Client: The target is a cyclin N-terminal domain-containing protein from Mucorineae, with this sequence: MSSTINTTQIVSHNPEAMLAFTTLTATNLLSCTNNINCKSLPPLNDFIQNLYHKKKRLSCAVKVFTLIYLLRLKSKLPDNARGGPDTPYRLFLAALLTSSKYLSESGTGLTSTQLSSLVHHAYTPKEINRMERSFLGLLRYDLWVSSKDIQSFIEHYGSFIQTDIHHVYLPLHGVSLLK
The starting binder is a nanobody, numbered sequentially along its chain: QVQLVESGGGLVQAGGSLRLSCAASGRTSRLFYMGWFRQAQGKEREFVATIDLLSNIAYYTNSVKGRFTISRDDATNTVYLQMNSLKPEDTAIYYCAADINALSIGIDDPDYYDYWGQGTQVTVSS

The predicted pose of the binder on its target:
């Protein structure tokens, strides 16, 4: 007798809408200073676009979880929180790395070394690891994302970013479900 | 653990100058920011200045811009606050603070700093 499990598959129909919303979310998460003297960074939209273009195997789920974690962090920060001039870039990288590690799916295993290379070493692997640690601490390690959390996100933002949920039933034969 | 030791406080006449120092010891390789807060009698602790230890970019509260300069000595784990054109309103206990997060969130918020010195009194007489 075969059994099945129900899995949620997230499907993006408009990569540019996803990119724009990710850029907006990271930019507007908190007030940031304009004093940027130390890094020659492209505009944030281009920074994210170039990374997503080079790493085409990033699943839509990783991109959506990046947004979920950014919005979750926003809800945990004081309304008057302030950041530095490159905080939006740091937030994006930390959220992306966290999401990739959380989802640990075939073809999506990002490391800080890979991220550093993908952004032309604008940040070292050591810096990216520190950003991830800080991001996790500020989230208070609130990483669990339920099916209800995904559904709520898609209900609120899905039409805007043209992203849907599909339920996929998989056979449960030969699969060990470990925590 | 990081320990912070301030020095350089004292009594000075209005218009004068003081230089505060903050020496950090312990596990200092993980510090991202070091800065200064101050607390006048009967008031809340307020942001003065902070410096990003990787980029050397400094940030100041508006009331001290142009009068105070924060700097660091790369050879030692020491941060300085040069205070010029001092006013009686600058009278306070000055605290050194270190380490926020690698996202640079909360650079002007005392709740985001992990390590604190015991403070040094600065008194500006009229």
Where does it sit?

Consultant: Across target helices carrying R90, L91 and R130 to F135, and neighboring loops around L30 to K39 and L77 to D86. The binder's CDR3 supplies most contacts. Its L103 nestles among the target's R90, L91, M131, S134 and F135, its backbone hydrogen-bonds to the target's R82 and G84, and its D108 forms a salt bridge with that R82. All structures and binding effects here are computed estimates, untested by experiment.

Client: Each variant is compared with the parent, the best design so far. What does S29V/S55R/A58T/A102L do?

Consultant: It is predicted to be strongly deleterious, and no reliable pose emerges. In the parent, A102 lies against the target's R130 and M131 while its backbone hydrogen-bonds to R90 and S134. Leucine may be too bulky for that spot, though the other edits could share the blame.

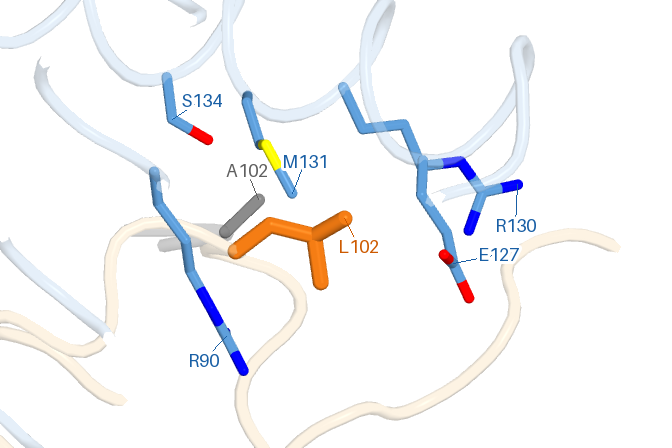
A102L beside the target's R90, R130, M131 and S134, with the old side chain gray, the new one orange and target residues blue. Throughout, dashed lines are the polar contacts of just the one model drawn; only those that persist from model to model count as bonds in the text.

Client: What about I57T/S104G?

Consultant: That pair is predicted to be neutral, so the parent stays. Glycine keeps the backbone hydrogen bond from 104 to the target's G84, which needs no side chain. In CDR2, threonine only grazes the target's C38, where isoleucine packed, and A58 loses its hydrogen bond to the target's N35.

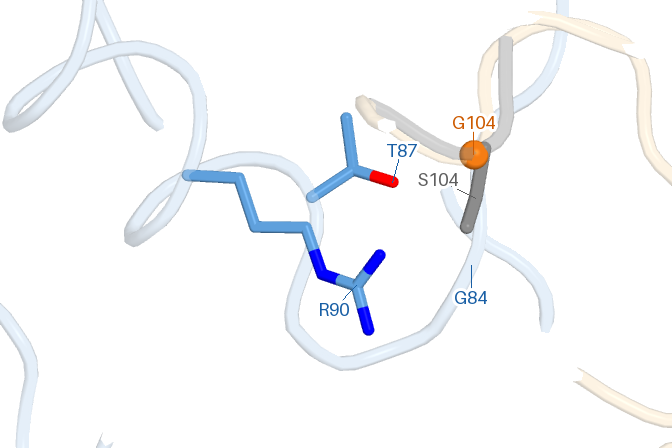
S104G with the target's G84, T87 and R90.

Client: And F32A/D52N/D109Q/Y112F?

Consultant: This variant is predicted to be strongly beneficial and becomes the parent. In CDR3, D109 had no steady contact, whereas glutamine lies along the target's R82 and hydrogen-bonds to the backbone of N80 and R82. F112 packs against the target's P78 and A81, where tyrosine only brushed the loop. A32 gives up most contact with the target's R130, and N52 lightly touches R90 and E127. A better grip on the loop plausibly helps, but no edit is isolated.

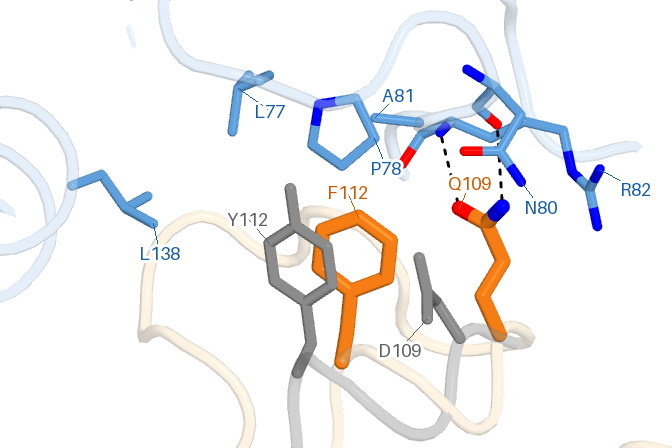
Y112F and D109Q with the target's P78, N80, A81 and R82.

Client: How does S104R/F112L fare?

Consultant: It is predicted to be strongly deleterious. R104 keeps serine's backbone hydrogen bonds but brings a positive charge up against the target's R90. L112 loses the ring's contacts with the target's P78 and A81. Repulsion and lost packing may both contribute.

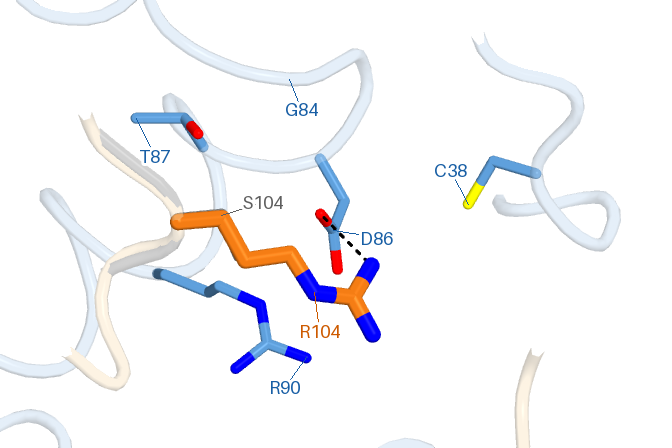
S104R with the target's G84, D86, T87 and R90.

Client: What happens with S55Y/I105D?

Consultant: The pair is predicted to be strongly deleterious, and the binder docks differently. Position 55 in CDR2 hardly touched the target, but tyrosine now occupies the pocket around the target's L91, M131 and F135, where L103 sat. Position 105 trades packing on the target's L30 for a salt bridge to R140. New contacts need not mean a better design.

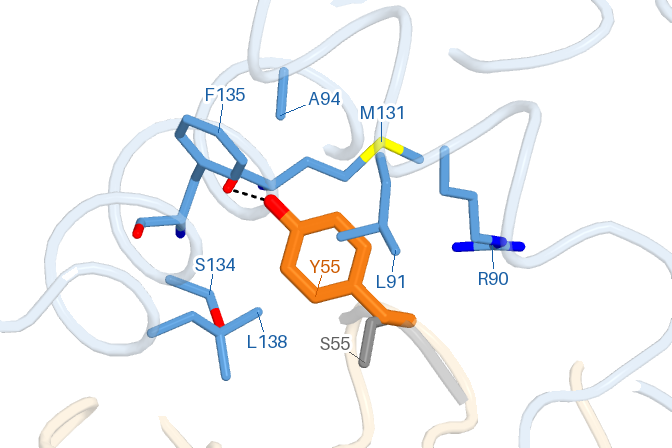
S55Y with the target's L91, M131 and F135, the old binder overlaid on the new pose.

Client: And I105Q/Q109I?

Consultant: These edits are predicted to be strongly deleterious, leaving no dependable pose. Glutamine puts a polar group where I105 met the target's hydrophobic L30, and isoleucine cannot make Q109's side-chain hydrogen bonds to the target backbone. Either mismatch could be responsible.

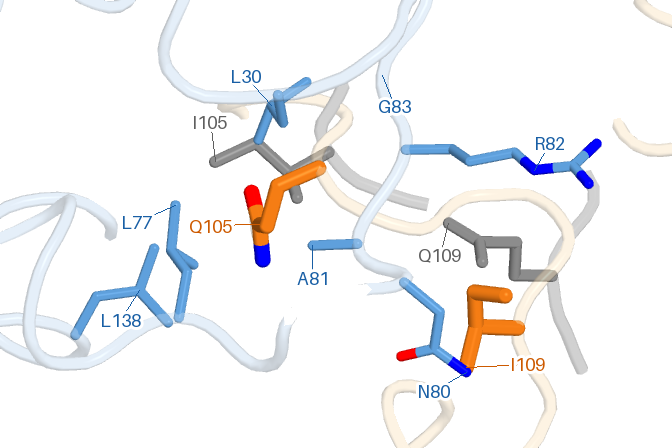
I105Q and Q109I with the target's L30, L77, N80 and R82.

Client: What does L103F/Q109K give?

Consultant: A variant that is predicted to be strongly deleterious, with no convincing placement on the target. Phenylalanine is hydrophobic like L103, but its rigid ring may not fit between the target's L91, M131 and F135. Lysine also puts a positive charge where glutamine lay against the target's R82.

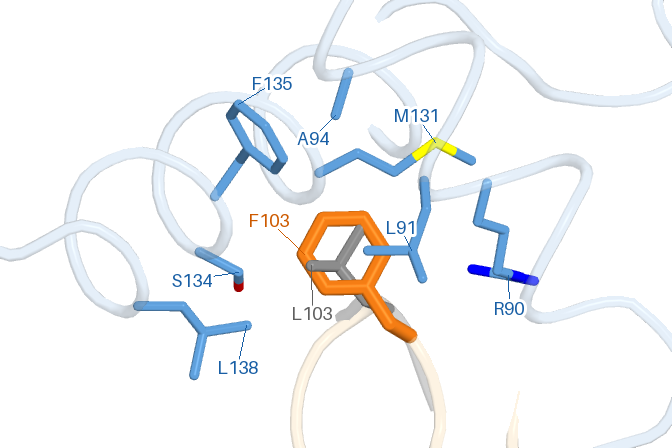
L103F with the target's R90, L91, M131 and F135.

Client: How about N52Y/L103I?

Consultant: This too is predicted to be strongly deleterious, and the pose is unresolved. Isoleucine has leucine's size but branches nearer the backbone, so the pocket may select for shape. However, tyrosine also adds bulk where N52 just reached the target's R90 and E127.

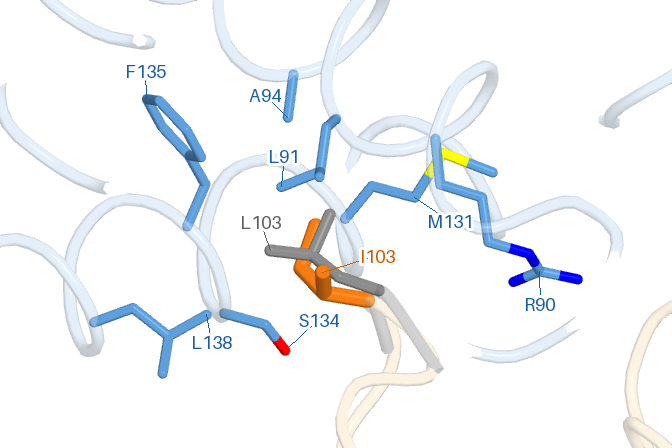
L103I with the target's L91, M131, S134 and F135.

Client: And D108W/Q109S?

Consultant: The combination is predicted to be strongly deleterious. Tryptophan gives up the salt bridge to the target's R82 and instead spreads over T33 and R82 to G84. Serine holds none of Q109's contacts, probably being too short to reach the target's N80 and R82. The added packing apparently cannot replace the polar links.

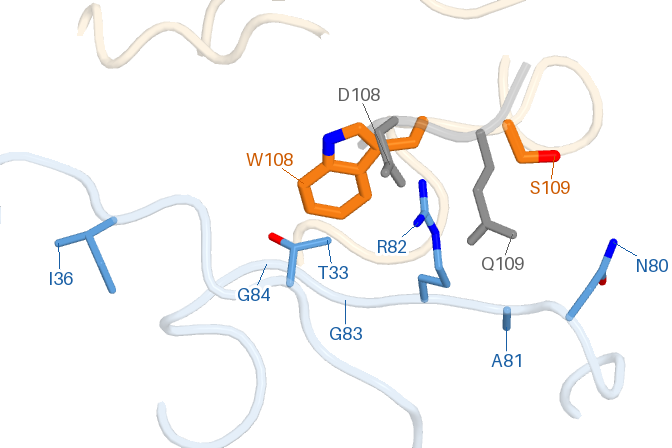
D108W and Q109S with the target's T33, N80, R82 and G84.

Client: What comes of S29V/L54N/S55W/D108N?

Consultant: Overall it is predicted to be neutral and is not kept. The pose shifts. Binder positions 29 and 54 release the target's R130 region, while W55 gains packing on C38, P85 and D86. N108 exchanges the salt bridge for hydrogen bonds to the target's N80 and R82 backbone. Gains and losses seem to cancel, suggesting that the charge at 108 is replaceable.

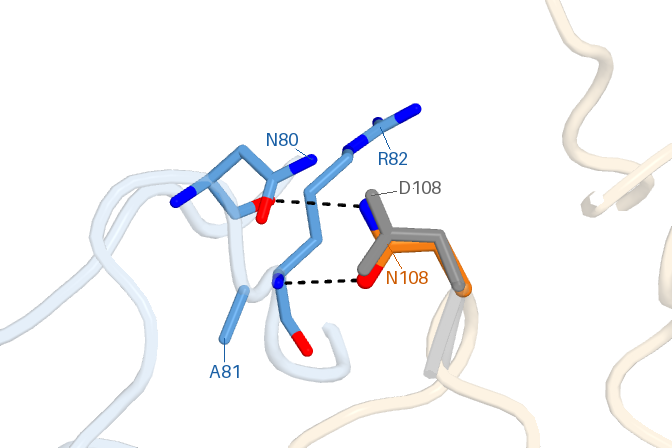
D108N with the target's N80, A81 and R82, the old binder overlaid on the new pose.

Client: What about R30E/I105D?

Consultant: It is predicted to be strongly deleterious, with a different pose. Glutamate removes the like-charge pairing of CDR1's R30 with the target's R133, but D105 again abandons the target's L30 for R140. Both variants containing I105D dock differently, which suggests that aspartate is unsuited to this hydrophobic patch.

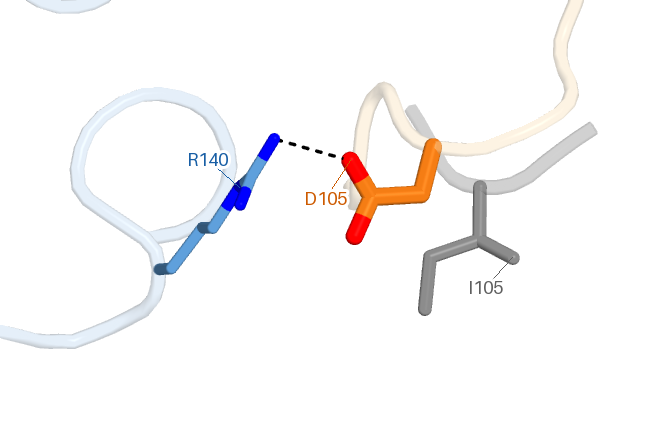
I105D with the target's R140, the old binder overlaid on the new pose.

Client: And L31A/S104T?

Consultant: This one is predicted to be deleterious, though less severely. T104 keeps the backbone bonds, adds a hydrogen bond to the target's T87 and presses on R90. Meanwhile, the binder's positions 29 and 31 both lose backbone hydrogen bonds to the target's R130. The cost may come from a loosened CDR1, crowding at 104, or both.

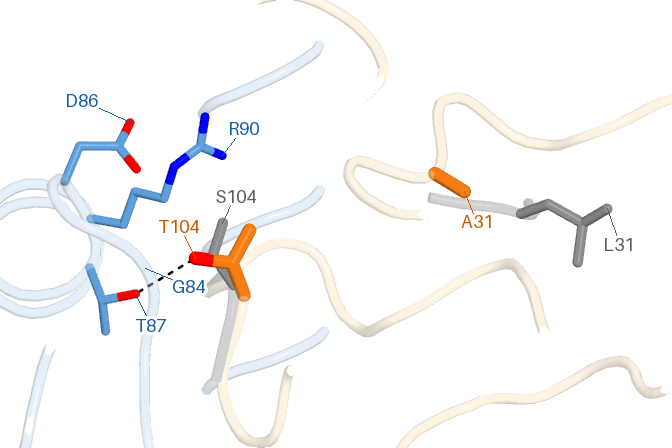
S104T and L31A with the target's G84, T87 and R90.

Client: How does R30P/A102V turn out?

Consultant: It is predicted to be strongly deleterious, and no trustworthy pose is found. Like leucine earlier, valine enlarges A102 where it sits close against the target's R130. Proline could also distort the CDR1 backbone, so the case for a small residue at 102 remains an inference.

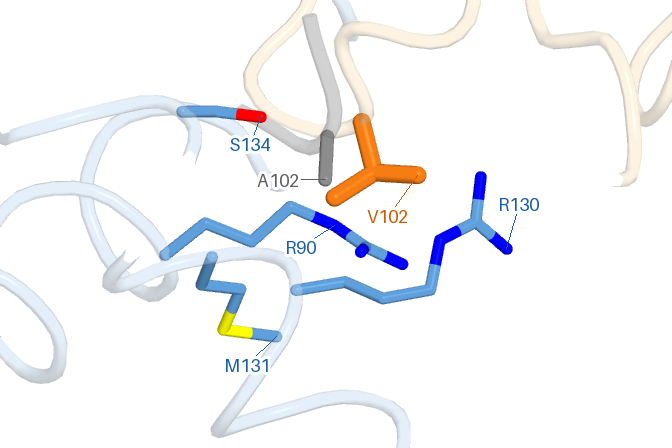
A102V with the target's R90, R130, M131 and S134.

Client: What does R30I/S104G do?

Consultant: The pair is predicted to be beneficial and becomes the parent. Isoleucine removes the positive charge near the target's R133, and its backbone hydrogen-bonds to R130. G104 retains both backbone bonds, to the target's G84 and T87. Since S104G appeared in a neutral variant earlier, relief of repulsion at 30 is the likelier explanation, although the parent differed then.

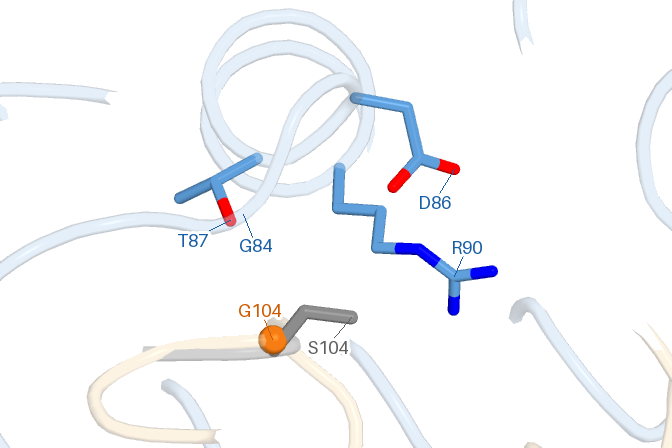
S104G with the target's G84, D86, T87 and R90.

Client: And S29E/L103W?

Consultant: That variant is predicted to be strongly deleterious, without a credible pose. Tryptophan is probably too large for the pocket that L103 fills. The edit at 29, whose backbone bonded to the target's R130, may also contribute.

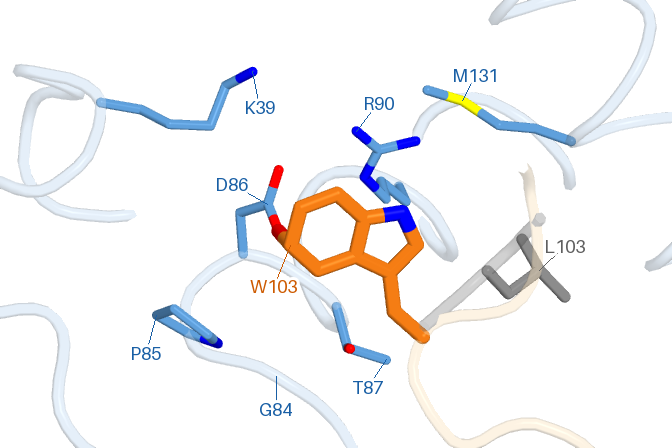
L103W with the target's P85, T87, R90 and M131.

Client: What about I57T/D108S?

Consultant: It is predicted to be neutral, and the parent is unchanged. Serine loses the salt bridge to the target's R82 but contacts I36. T57 skims the target's K39, where isoleucine had no steady contact, and the binder's Y59 gains a hydrogen bond to the target's D86. Again the salt bridge looks dispensable, so its loss alone is unlikely to explain D108W/Q109S.

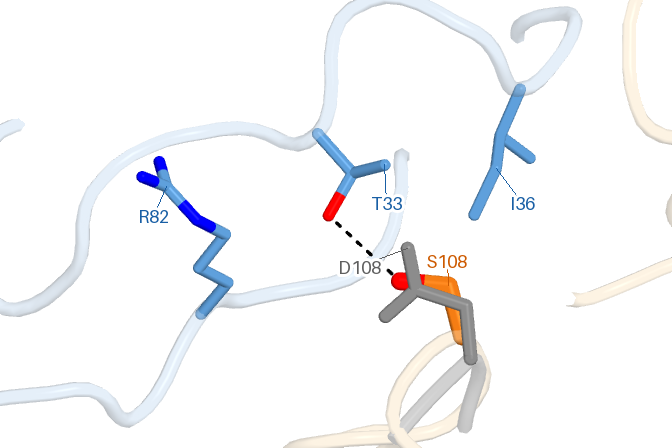
D108S with the target's T33, I36 and R82.

Client: How does A58P/D99L compare?

Consultant: It is predicted to be beneficial and is carried forward as the parent. The contacts do not explain why. P58 loses alanine's backbone hydrogen bond to the target's N37, G104 loses its bond to the target's T87, and position 99 has no steady contact before or after. An effect on the binder's own loop shapes is possible, but speculative.

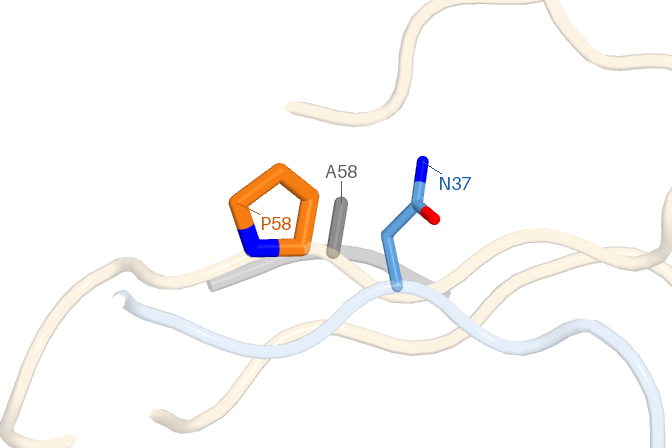
A58P with the target's N37.

Client: And L103Q/G104H?

Consultant: The pair is predicted to be strongly deleterious, and the binder has no well-defined pose. Glutamine brings a polar amide into L103's largely hydrophobic pocket, while histidine adds bulk where glycine's backbone bonded to the target's G84. Both plausibly disturb the center of the interface.

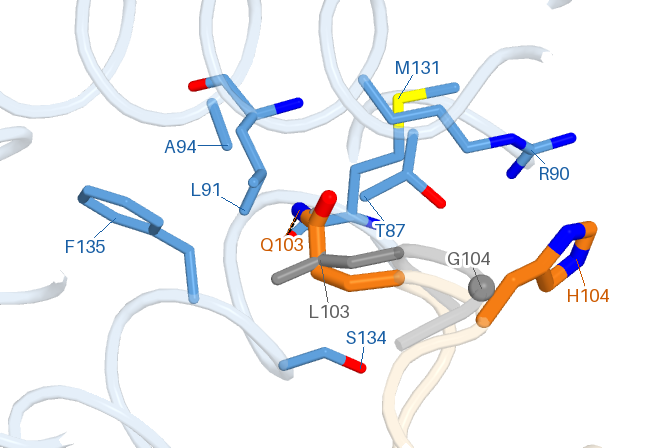
L103Q and G104H with the target's T87, R90, L91 and M131.

Client: Which design is best overall?

Consultant: The one carrying R30I/F32A/D52N/A58P/D99L/S104G/D109Q/Y112F. It is predicted to be a large improvement on the start, with a confidently modeled interface. Its sequence is: QVQLVESGGGLVQAGGSLRLSCAASGRTSILAYMGWFRQAQGKEREFVATINLLSNIPYYTNSVKGRFTISRDDATNTVYLQMNSLKPEDTAIYYCAALINALGIGIDQPDFYDYWGQGTQVTVSS

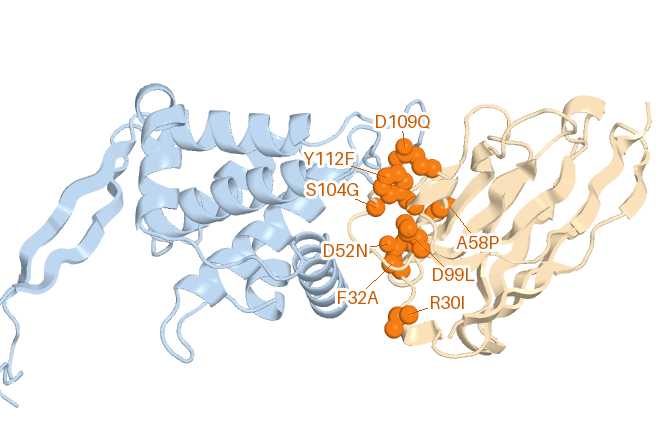
The whole final complex, with the target pale blue, the binder pale orange and side chains that differ from the start as orange spheres.

Client: So what does this target want from a binder?

Consultant: The predictions favor a closely fitted CDR3, though every variant combined edits, so single-position preferences are inferred. Leucine at 103 fills the pocket formed by the target's R90, L91, M131, S134 and F135, and every variant replacing it lost a reliable pose. Its neighbors should be small, with alanine at 102 and glycine or serine at 104, and position 105 should be hydrophobic to meet the target's L30 and L77.

Along the target's P78 to G84 loop, the models favor backbone hydrogen bonds from 104 and 106, glutamine at 109 and phenylalanine at 112. Position 108 tolerates aspartate, asparagine or serine. In CDR1, they favor backbone bonds from 29 to 31 to the target's R130, with uncharged isoleucine at 30. L54, Y59 and the framework's F47, N62 and K65 add contacts around the edge.

They argue against extra bulk at 102 to 104, polar residues at 103 or 105, and positive charges beside the target's R82, R90 or R133.